Stepwise changes to a minibinder against a fructose-specific PTS IIA component

The target was the PTS system fructose-specific IIA component from Lachnospiraceae, possibly a single domain of it.

Target sequence: MELMNEGLVVLDLEAGSKEEVVEKIAGVMDKQGRLEDKEGYVADVLKREEGAPTSIGFLIATPHAKSVHVKEPSLAFARLLEPVQWADEKVQIVFQIAVPDPGQGEKHLEILAKISRKIIHDDFREGLQRATDEKEVLELVL

Starting binder: SPERARRELRLGLILFGQLHRAVPPVSLDNAEEAFRVVEREMYEFAKEVAAAEEFLRIAREQFEELKRRVAELLRARQ

This is the structural model for those sequences.
């Protein structure tokens, strides 16, 4: 199953909090057949967020979990309609990662690192803000 | 430009720091594999940062701290 497809890209997501963002993106993942238990996966992501928030500046956060509630490795993208408070900063771009536990090794680190190396570049971040359809996002990310 | 290079350096270090914080403190069963992944990605991050030598100097310090923290956790399990 592919890591990311058009169904895992959400443009102009409405949400008022970090928790609602994670929950809504998990709903998108669940609709794409990626989760065994949506609520369990959300709990795992939010528990991981408590340890160290995944906001990194530039309006970006990377919520993630290695979870028994995940069927398939998945990367979802959301651009929020309005920025949302995420720990000490505002976030508008969200890369949310789901990896099955156990049996996937360090797949979550590999996914996080791959997207992080793209995030370094101004033109990548600007392209995500300008994107007008899901295919455009996939072309930037993949 | 010097400003772009400094911005890329700072963000690269933040993102590399987030990567090694994603190694769970209690997930020690694959510590050697996790270290290999983080070390490999350190060099891959350097390729994306204009100030590669400065990035590697600072990132190696972060990586050694990760290894020390994991070693302390392993001893605490004894």
């Amino acid at each position: 199953m592919e890591l990311m497809n058009e169904g895992l890209v959400v443009l102009d997501l409405e949400a008022g909090s970090k928790e609602e963002v994670v929950e809504k993106i998990a709903g998108v993942m669940d609709k794409q057949g990626r989760l065994e238990d949506k609520e369990g996966y959300v709990a795992d992501v939010l528990k991981r967020e408590e340890g160290a928030p995944t906001s990194i500046g530039f309006l970006i956060a990377t919520p993630h979990a290695k979870s028994v509630h995940v069927k398939e490795p998945s990367l979802a993208f959301a651009r929020l309609l309005e920025p949302v408070q995420w720990a000490d900063e505002k976030v508008q771009i969200v890369f949310q990662i789901a990896v099955p536990d156990p049996g996937q090794g360090e797949k979550h680190l590999e996914i996080l690192a791959k997207i992080s190396r793209k995030i370094i570049h101004d033109d990548f971040r600007e392209g995500l803000q300008r994107a007008t359809d899901e295919k455009e996002v996939l072309e930037l990310v993949l | 430009s010097p400003e772009r290079a400094r911005r890329e350096l700072r963000l690269g270090l933040i993102l590399f720091g987030q990567l090694h914080r994603a190694v769970p403190p209690v997930s020690l069963d694959n510590a050697e594999e996790a270290f290999r992944v983080v070390e490999r990605e350190m060099y891959e991050f350097a390729k994306e940062v204009a100030a590669a030598e400065e990035f590697l100097r600072i990132a190696r310090e972060q990586f050694e701290e990760l290894k020390r923290r994991v070693a302390e956790l392993l001893r605490a399990r004894q």

All structures and binding effects described here were predicted by computation, and none was measured.

Round 1 made the changes R40I and E48L in the binder's second helix, and the prediction was a large loss for binding. Arg40 had formed a salt bridge with target Glu110, while Glu48 had lain against target Arg117 and hydrogen-bonded to target His121. Aliphatic side chains can make neither polar bond, but the variant could not be reliably placed on the target, and the two effects were not separable.

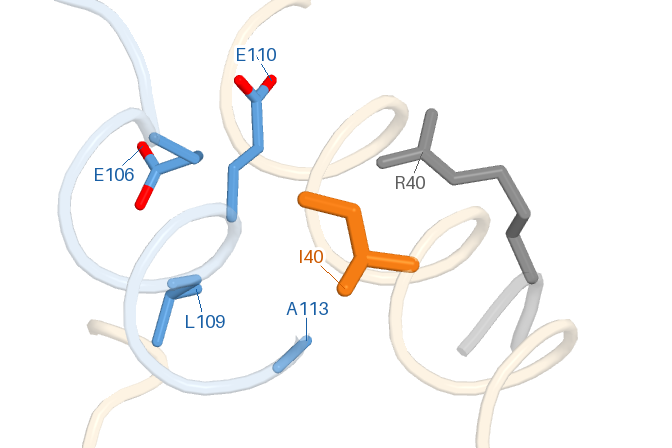
R40I near target Glu106, Leu109, Glu110 and Ala113, with the old side chain gray, the new one orange and target residues blue. Dashes in these pictures mark polar contacts in a single prediction; the text goes by what most predictions agree on, which may be fewer bonds.

Round 2 tested G12A in the first helix, and its predicted affinity came out far ahead of the starting design. Gly12 had only grazed target Ile120, whereas Ala12 packed against it, although binder Phe45 lost its own contact there. The added methyl group probably filled a small hydrophobic gap, and alanine also favors a helix more than glycine does. G12A entered the baseline.

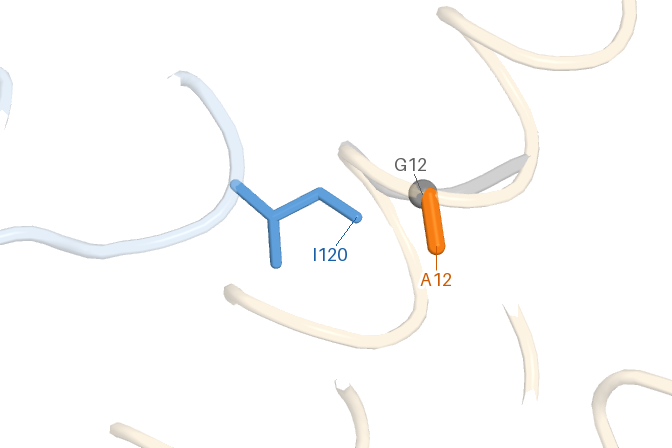
G12A beside target Ile120.

Round 3 combined P25Y in the first helix with Y43F in the second, and the predicted result was much worse. Position 43 had no lasting target contact with either side chain. Unlike Pro25, Tyr25 reached target His64, Lys66 and His108, but binder Ala22 lost a backbone hydrogen bond to His108, and binder Val23 left target Leu109. The ring may have gained its place at its neighbors' expense.

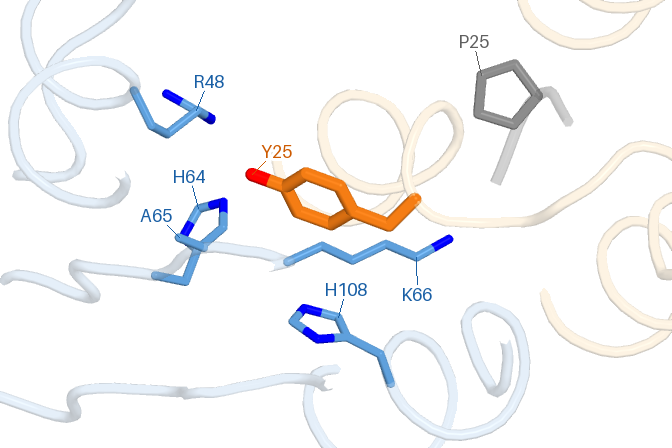
P25Y near target His64, Lys66 and His108, with the old binder overlaid on the new pose.

In round 4, the binder carrying R21N and P25Y was computed to bind far less favorably than the baseline. Arg21, also in the first helix, had only brushed target Arg48 and Ala52, and Pro25 had made no regular contact. No dependable pose emerged to explain the loss.

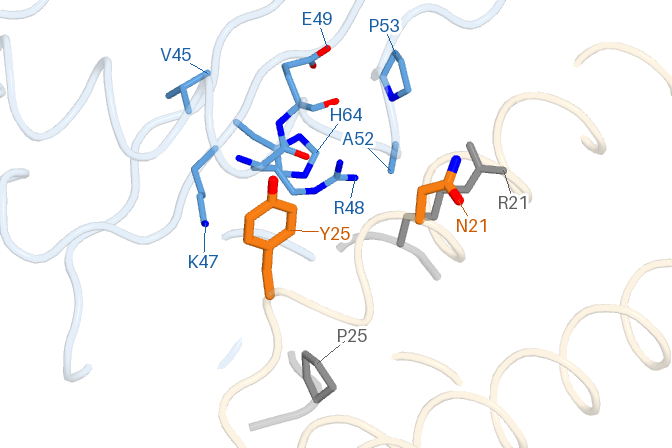
R21N and P25Y overlaid on the baseline pose, near target Arg48, Ala52 and His64.

With P25Y alone, in round 5, affinity was expected to decrease sharply, and the binding mode was again uncertain. This change was therefore enough to harm that baseline, perhaps because the local backbone depended on proline or could not accommodate the ring.

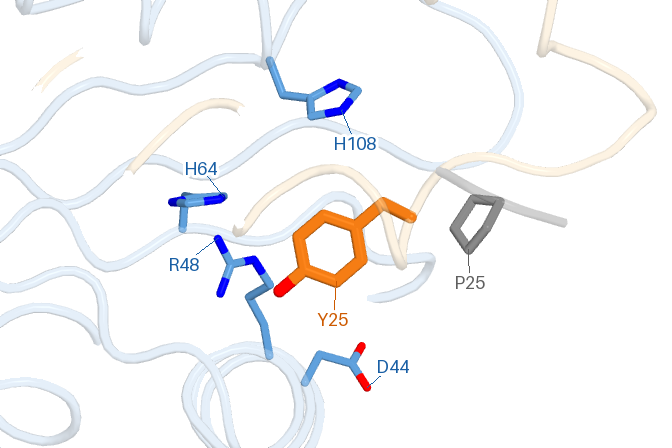
P25Y overlaid on the baseline pose, near target Arg48, His64 and His108.

Round 6 introduced E44M in the second helix, a large predicted loss for binding. Glu44 had rested against target Arg117, and methionine removed a negative charge beside that positive one. Without a reliable model of the complex, the cause remained unclear.

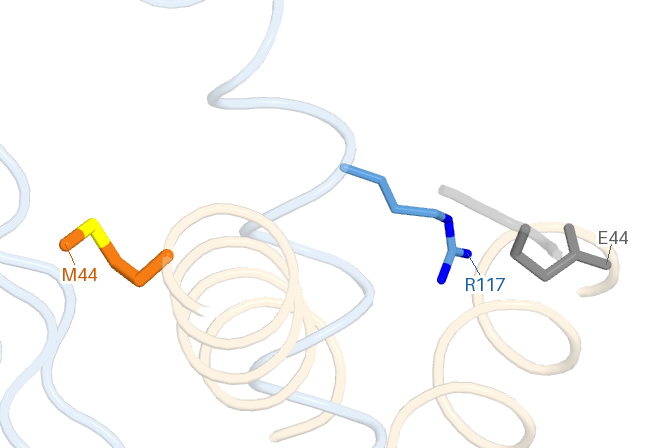
E44M overlaid on the baseline pose, beside target Arg117.

Round 7 paired P24I with V26D near the end of the first helix, and predicted affinity came out ahead of the baseline. Pro24 had skimmed target Glu106 and His108, and Ile24 held no consistent contact. Where Val26 had been unengaged, Asp26 formed a salt bridge with target Arg48 and packed against target Lys66 and His108. Binder Gln18 also gained a hydrogen bond to target Thr62. An acid plausibly suited this basic patch, though neither change was isolated. Both were carried forward.

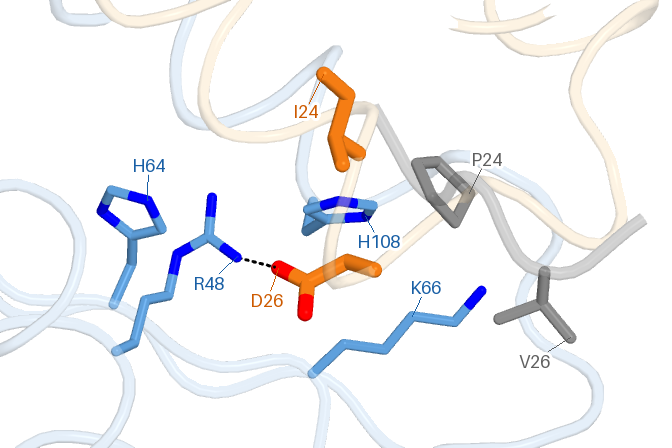
P24I and V26D near target Arg48, His64, Lys66 and His108, with the old binder overlaid on the new pose.

Round 8 tested R7Y in the first helix with V49M in a loop, and the modelled outcome was much worse. Arg7 had packed on target Phe58 and formed a salt bridge with target Asp122, despite the nearby positive charge of target Arg125. Tyr7 traded these for a hydrogen bond to Arg125, and Met49 gave up valine's faint contact with target Ile120. Binder Ile14 and Leu15 also came away from target Ile56, suggesting a wider disturbance of the helix.

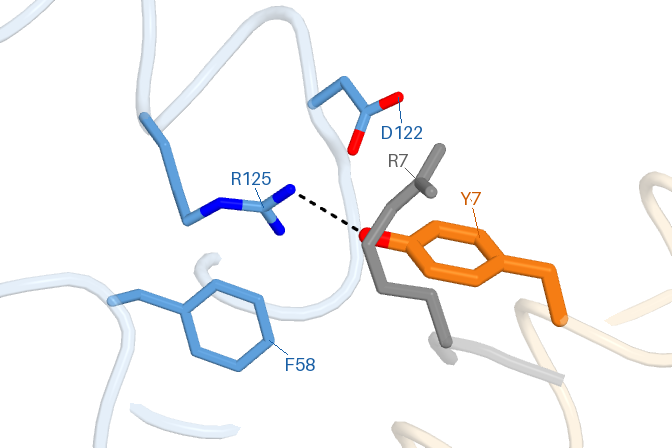
R7Y among target Phe58, Asp122 and Arg125.

In round 9, the binder carrying R4E and D26L was computed to bind comparably to the baseline, and it was not retained. Arg4, early in the first helix, had scarcely met target Asp122, and Glu4 placed a like charge near it. Leu26 lost the salt bridge to target Arg48 but still packed on target His108 and made a backbone hydrogen bond to target Lys66. That salt bridge thus appeared dispensable.

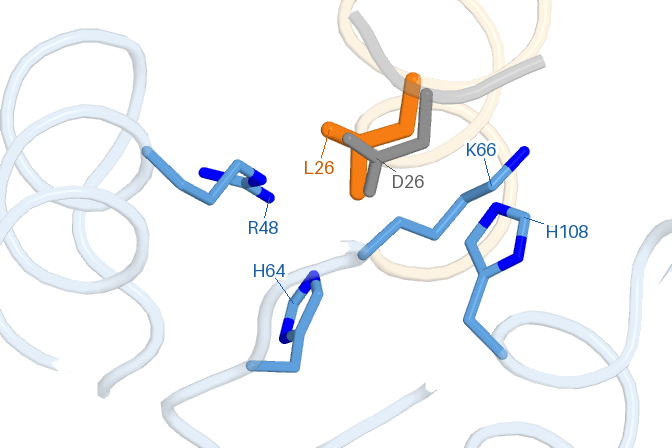
D26L near target Arg48, His64, Lys66 and His108.

With L19K, in round 10, affinity was expected to decrease greatly. Leu19, in the first helix, had packed on target Leu109, Leu112 and Ala113, whereas Lys19 kept only Leu112. A charged side chain probably fitted this nonpolar surface poorly.

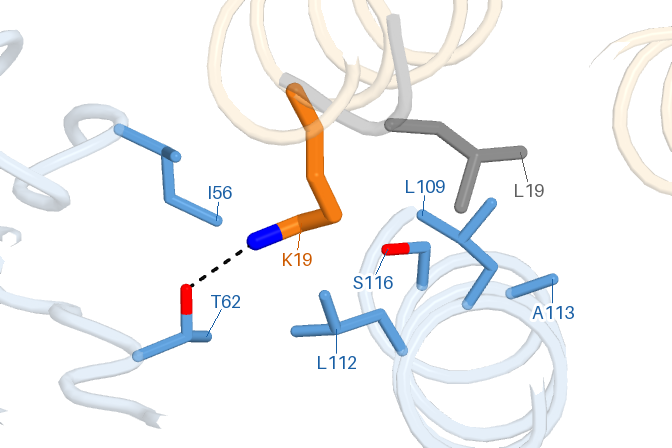
L19K near target Leu109, Leu112 and Ala113.

Round 11 made the change E8F in the first helix, which was modelled as a large loss for binding. Both side chains packed on target Ile120, so the ring found no new partner. Farther along, binder Gln18 lost a hydrogen bond to the backbone of target Thr54, and binder Asp26 left target Lys66 and His108. The extra bulk may have shifted the helix.

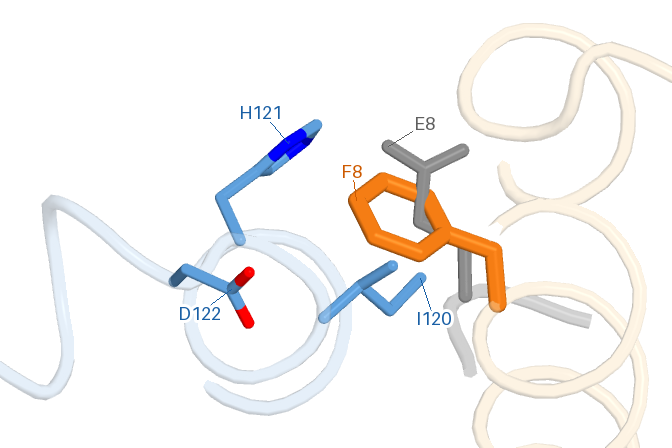
E8F near target Ile120, His121 and Asp122.

Round 12 tested R40W, whose predicted affinity came out far behind the baseline. Tryptophan could not reproduce the salt bridge from Arg40 to target Glu110, but no trustworthy pose was obtained to show whether charge or bulk was responsible.

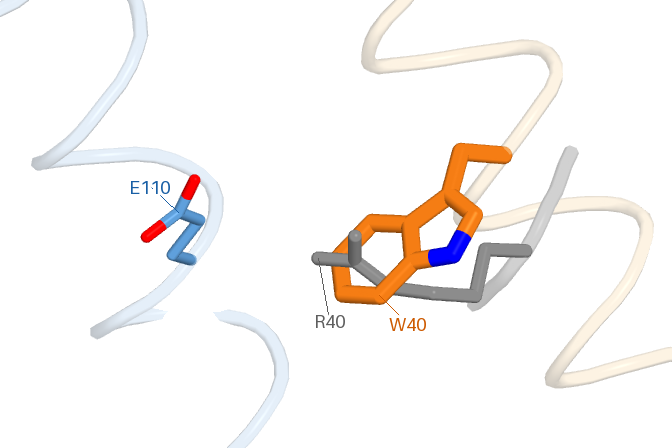
R40W beside target Glu110.

Round 13 introduced A12L, and the prediction was much worse. Leu12 still packed on target Ile120, but binder Glu8 lost that contact and binder Arg7 left target Phe58. Taken with round 2, this suggested room for a methyl group and little more.

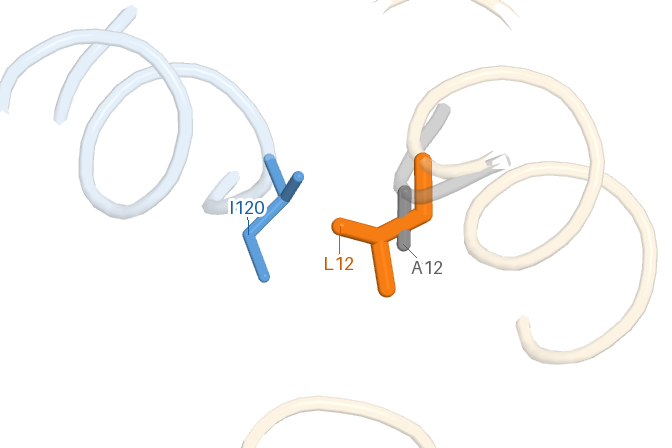
A12L beside target Ile120.

In round 14, the binder carrying L19M and E33Q was computed to bind less favorably than the baseline. Met19 only lightly touched target Leu109, Leu112 and Ala113, against which leucine had packed. In the second helix, Gln33 hydrogen-bonded to target Glu106, where Glu33 had simply rested. Looser packing at position 19 was the likelier cause, in keeping with round 10, although it was not isolated.

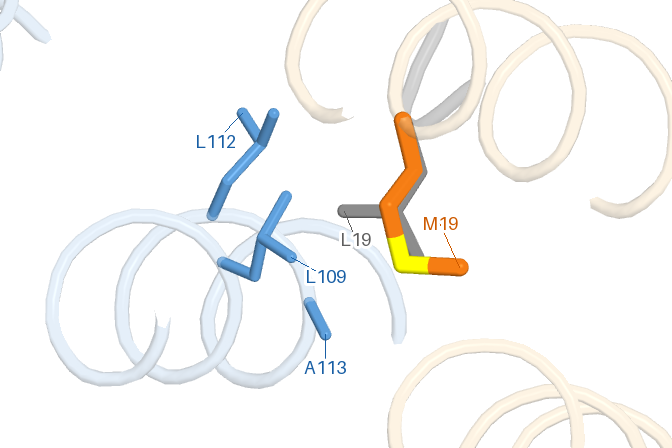
L19M near target Leu109, Leu112 and Ala113.

Round 15 applied R21N and P25Y to the current baseline, and affinity was expected to increase. Asn21 packed on target Ala52, which arginine had only brushed. Pro25 had by now come to lie against target Arg48; Tyr25 kept that contact and both packed on target Gly51 and hydrogen-bonded to its backbone. Because the same pair had fared badly in round 4, the intervening P24I and V26D had probably repositioned this segment so that the ring could fit. Both new changes joined the baseline.

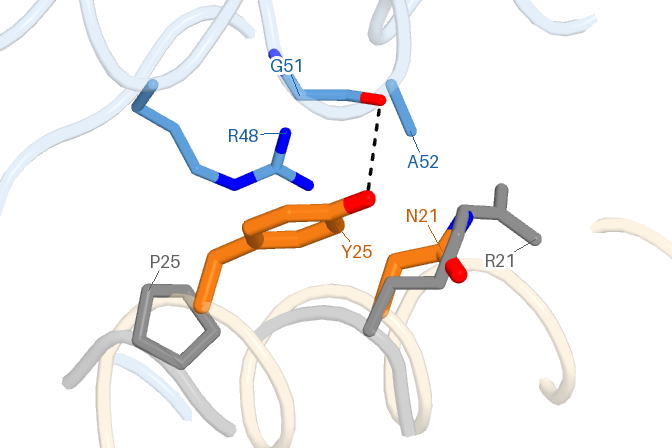
R21N and P25Y near target Arg48, Gly51 and Ala52.

Round 16 combined R40Y and E44S, which were predicted to make little difference to binding and were not kept. Tyr40 lost the salt bridge to target Glu110 without gaining a stable contact, and Ser44 barely reached target Arg117, against which Glu44 had packed. Neither original contact was therefore essential in this background, and lost charge alone seemed an insufficient explanation for rounds 1, 6 and 12.

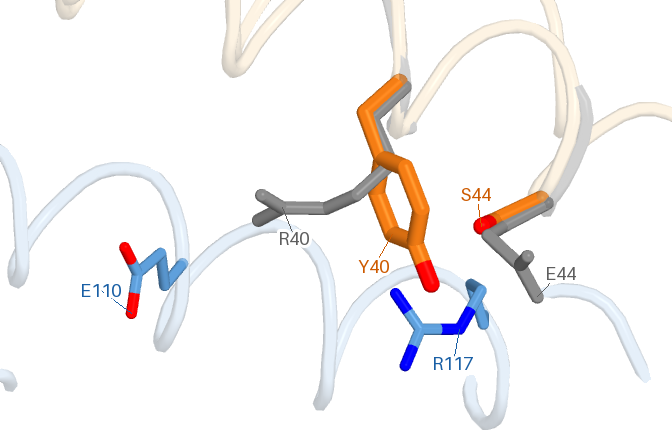
R40Y and E44S near target Glu110 and Arg117.

The best design overall was that of round 15, carrying G12A, R21N, P24I, P25Y and V26D. It was predicted to bind far better than the starting design, with a confidently modelled interface.

Final binder: SPERARRELRLALILFGQLHNAVIYDSLDNAEEAFRVVEREMYEFAKEVAAAEEFLRIAREQFEELKRRVAELLRARQ

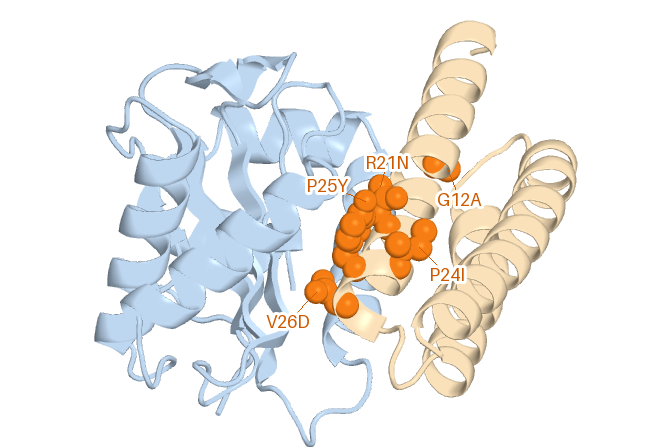
The final complex, with the target pale blue, the binder pale orange and side chains that differ from the start as orange spheres.

The predictions favored a closely fitted hydrophobic face on the binder's first helix: alanine at position 12 against target Ile120, and leucine at 19 against target Leu109, Leu112 and Ala113. Binder Leu11, Ile14 and Leu15, never varied, extended this face over target Ile56, Phe58 and Ile119. Around it, the favored design kept Arg7 paired with target Asp122, and Glu41, Glu44 and Glu48 facing target Arg117. Binder Asn21 and Tyr25 suited target Arg48, Gly51 and Ala52, but were favored only once Ile24 and Asp26 were present. Position 26 appeared to accept aspartate or leucine beside target His108. The predictions argued against added bulk at positions 8 and 12, lysine and probably methionine at 19, tryptophan at 40 and methionine at 44.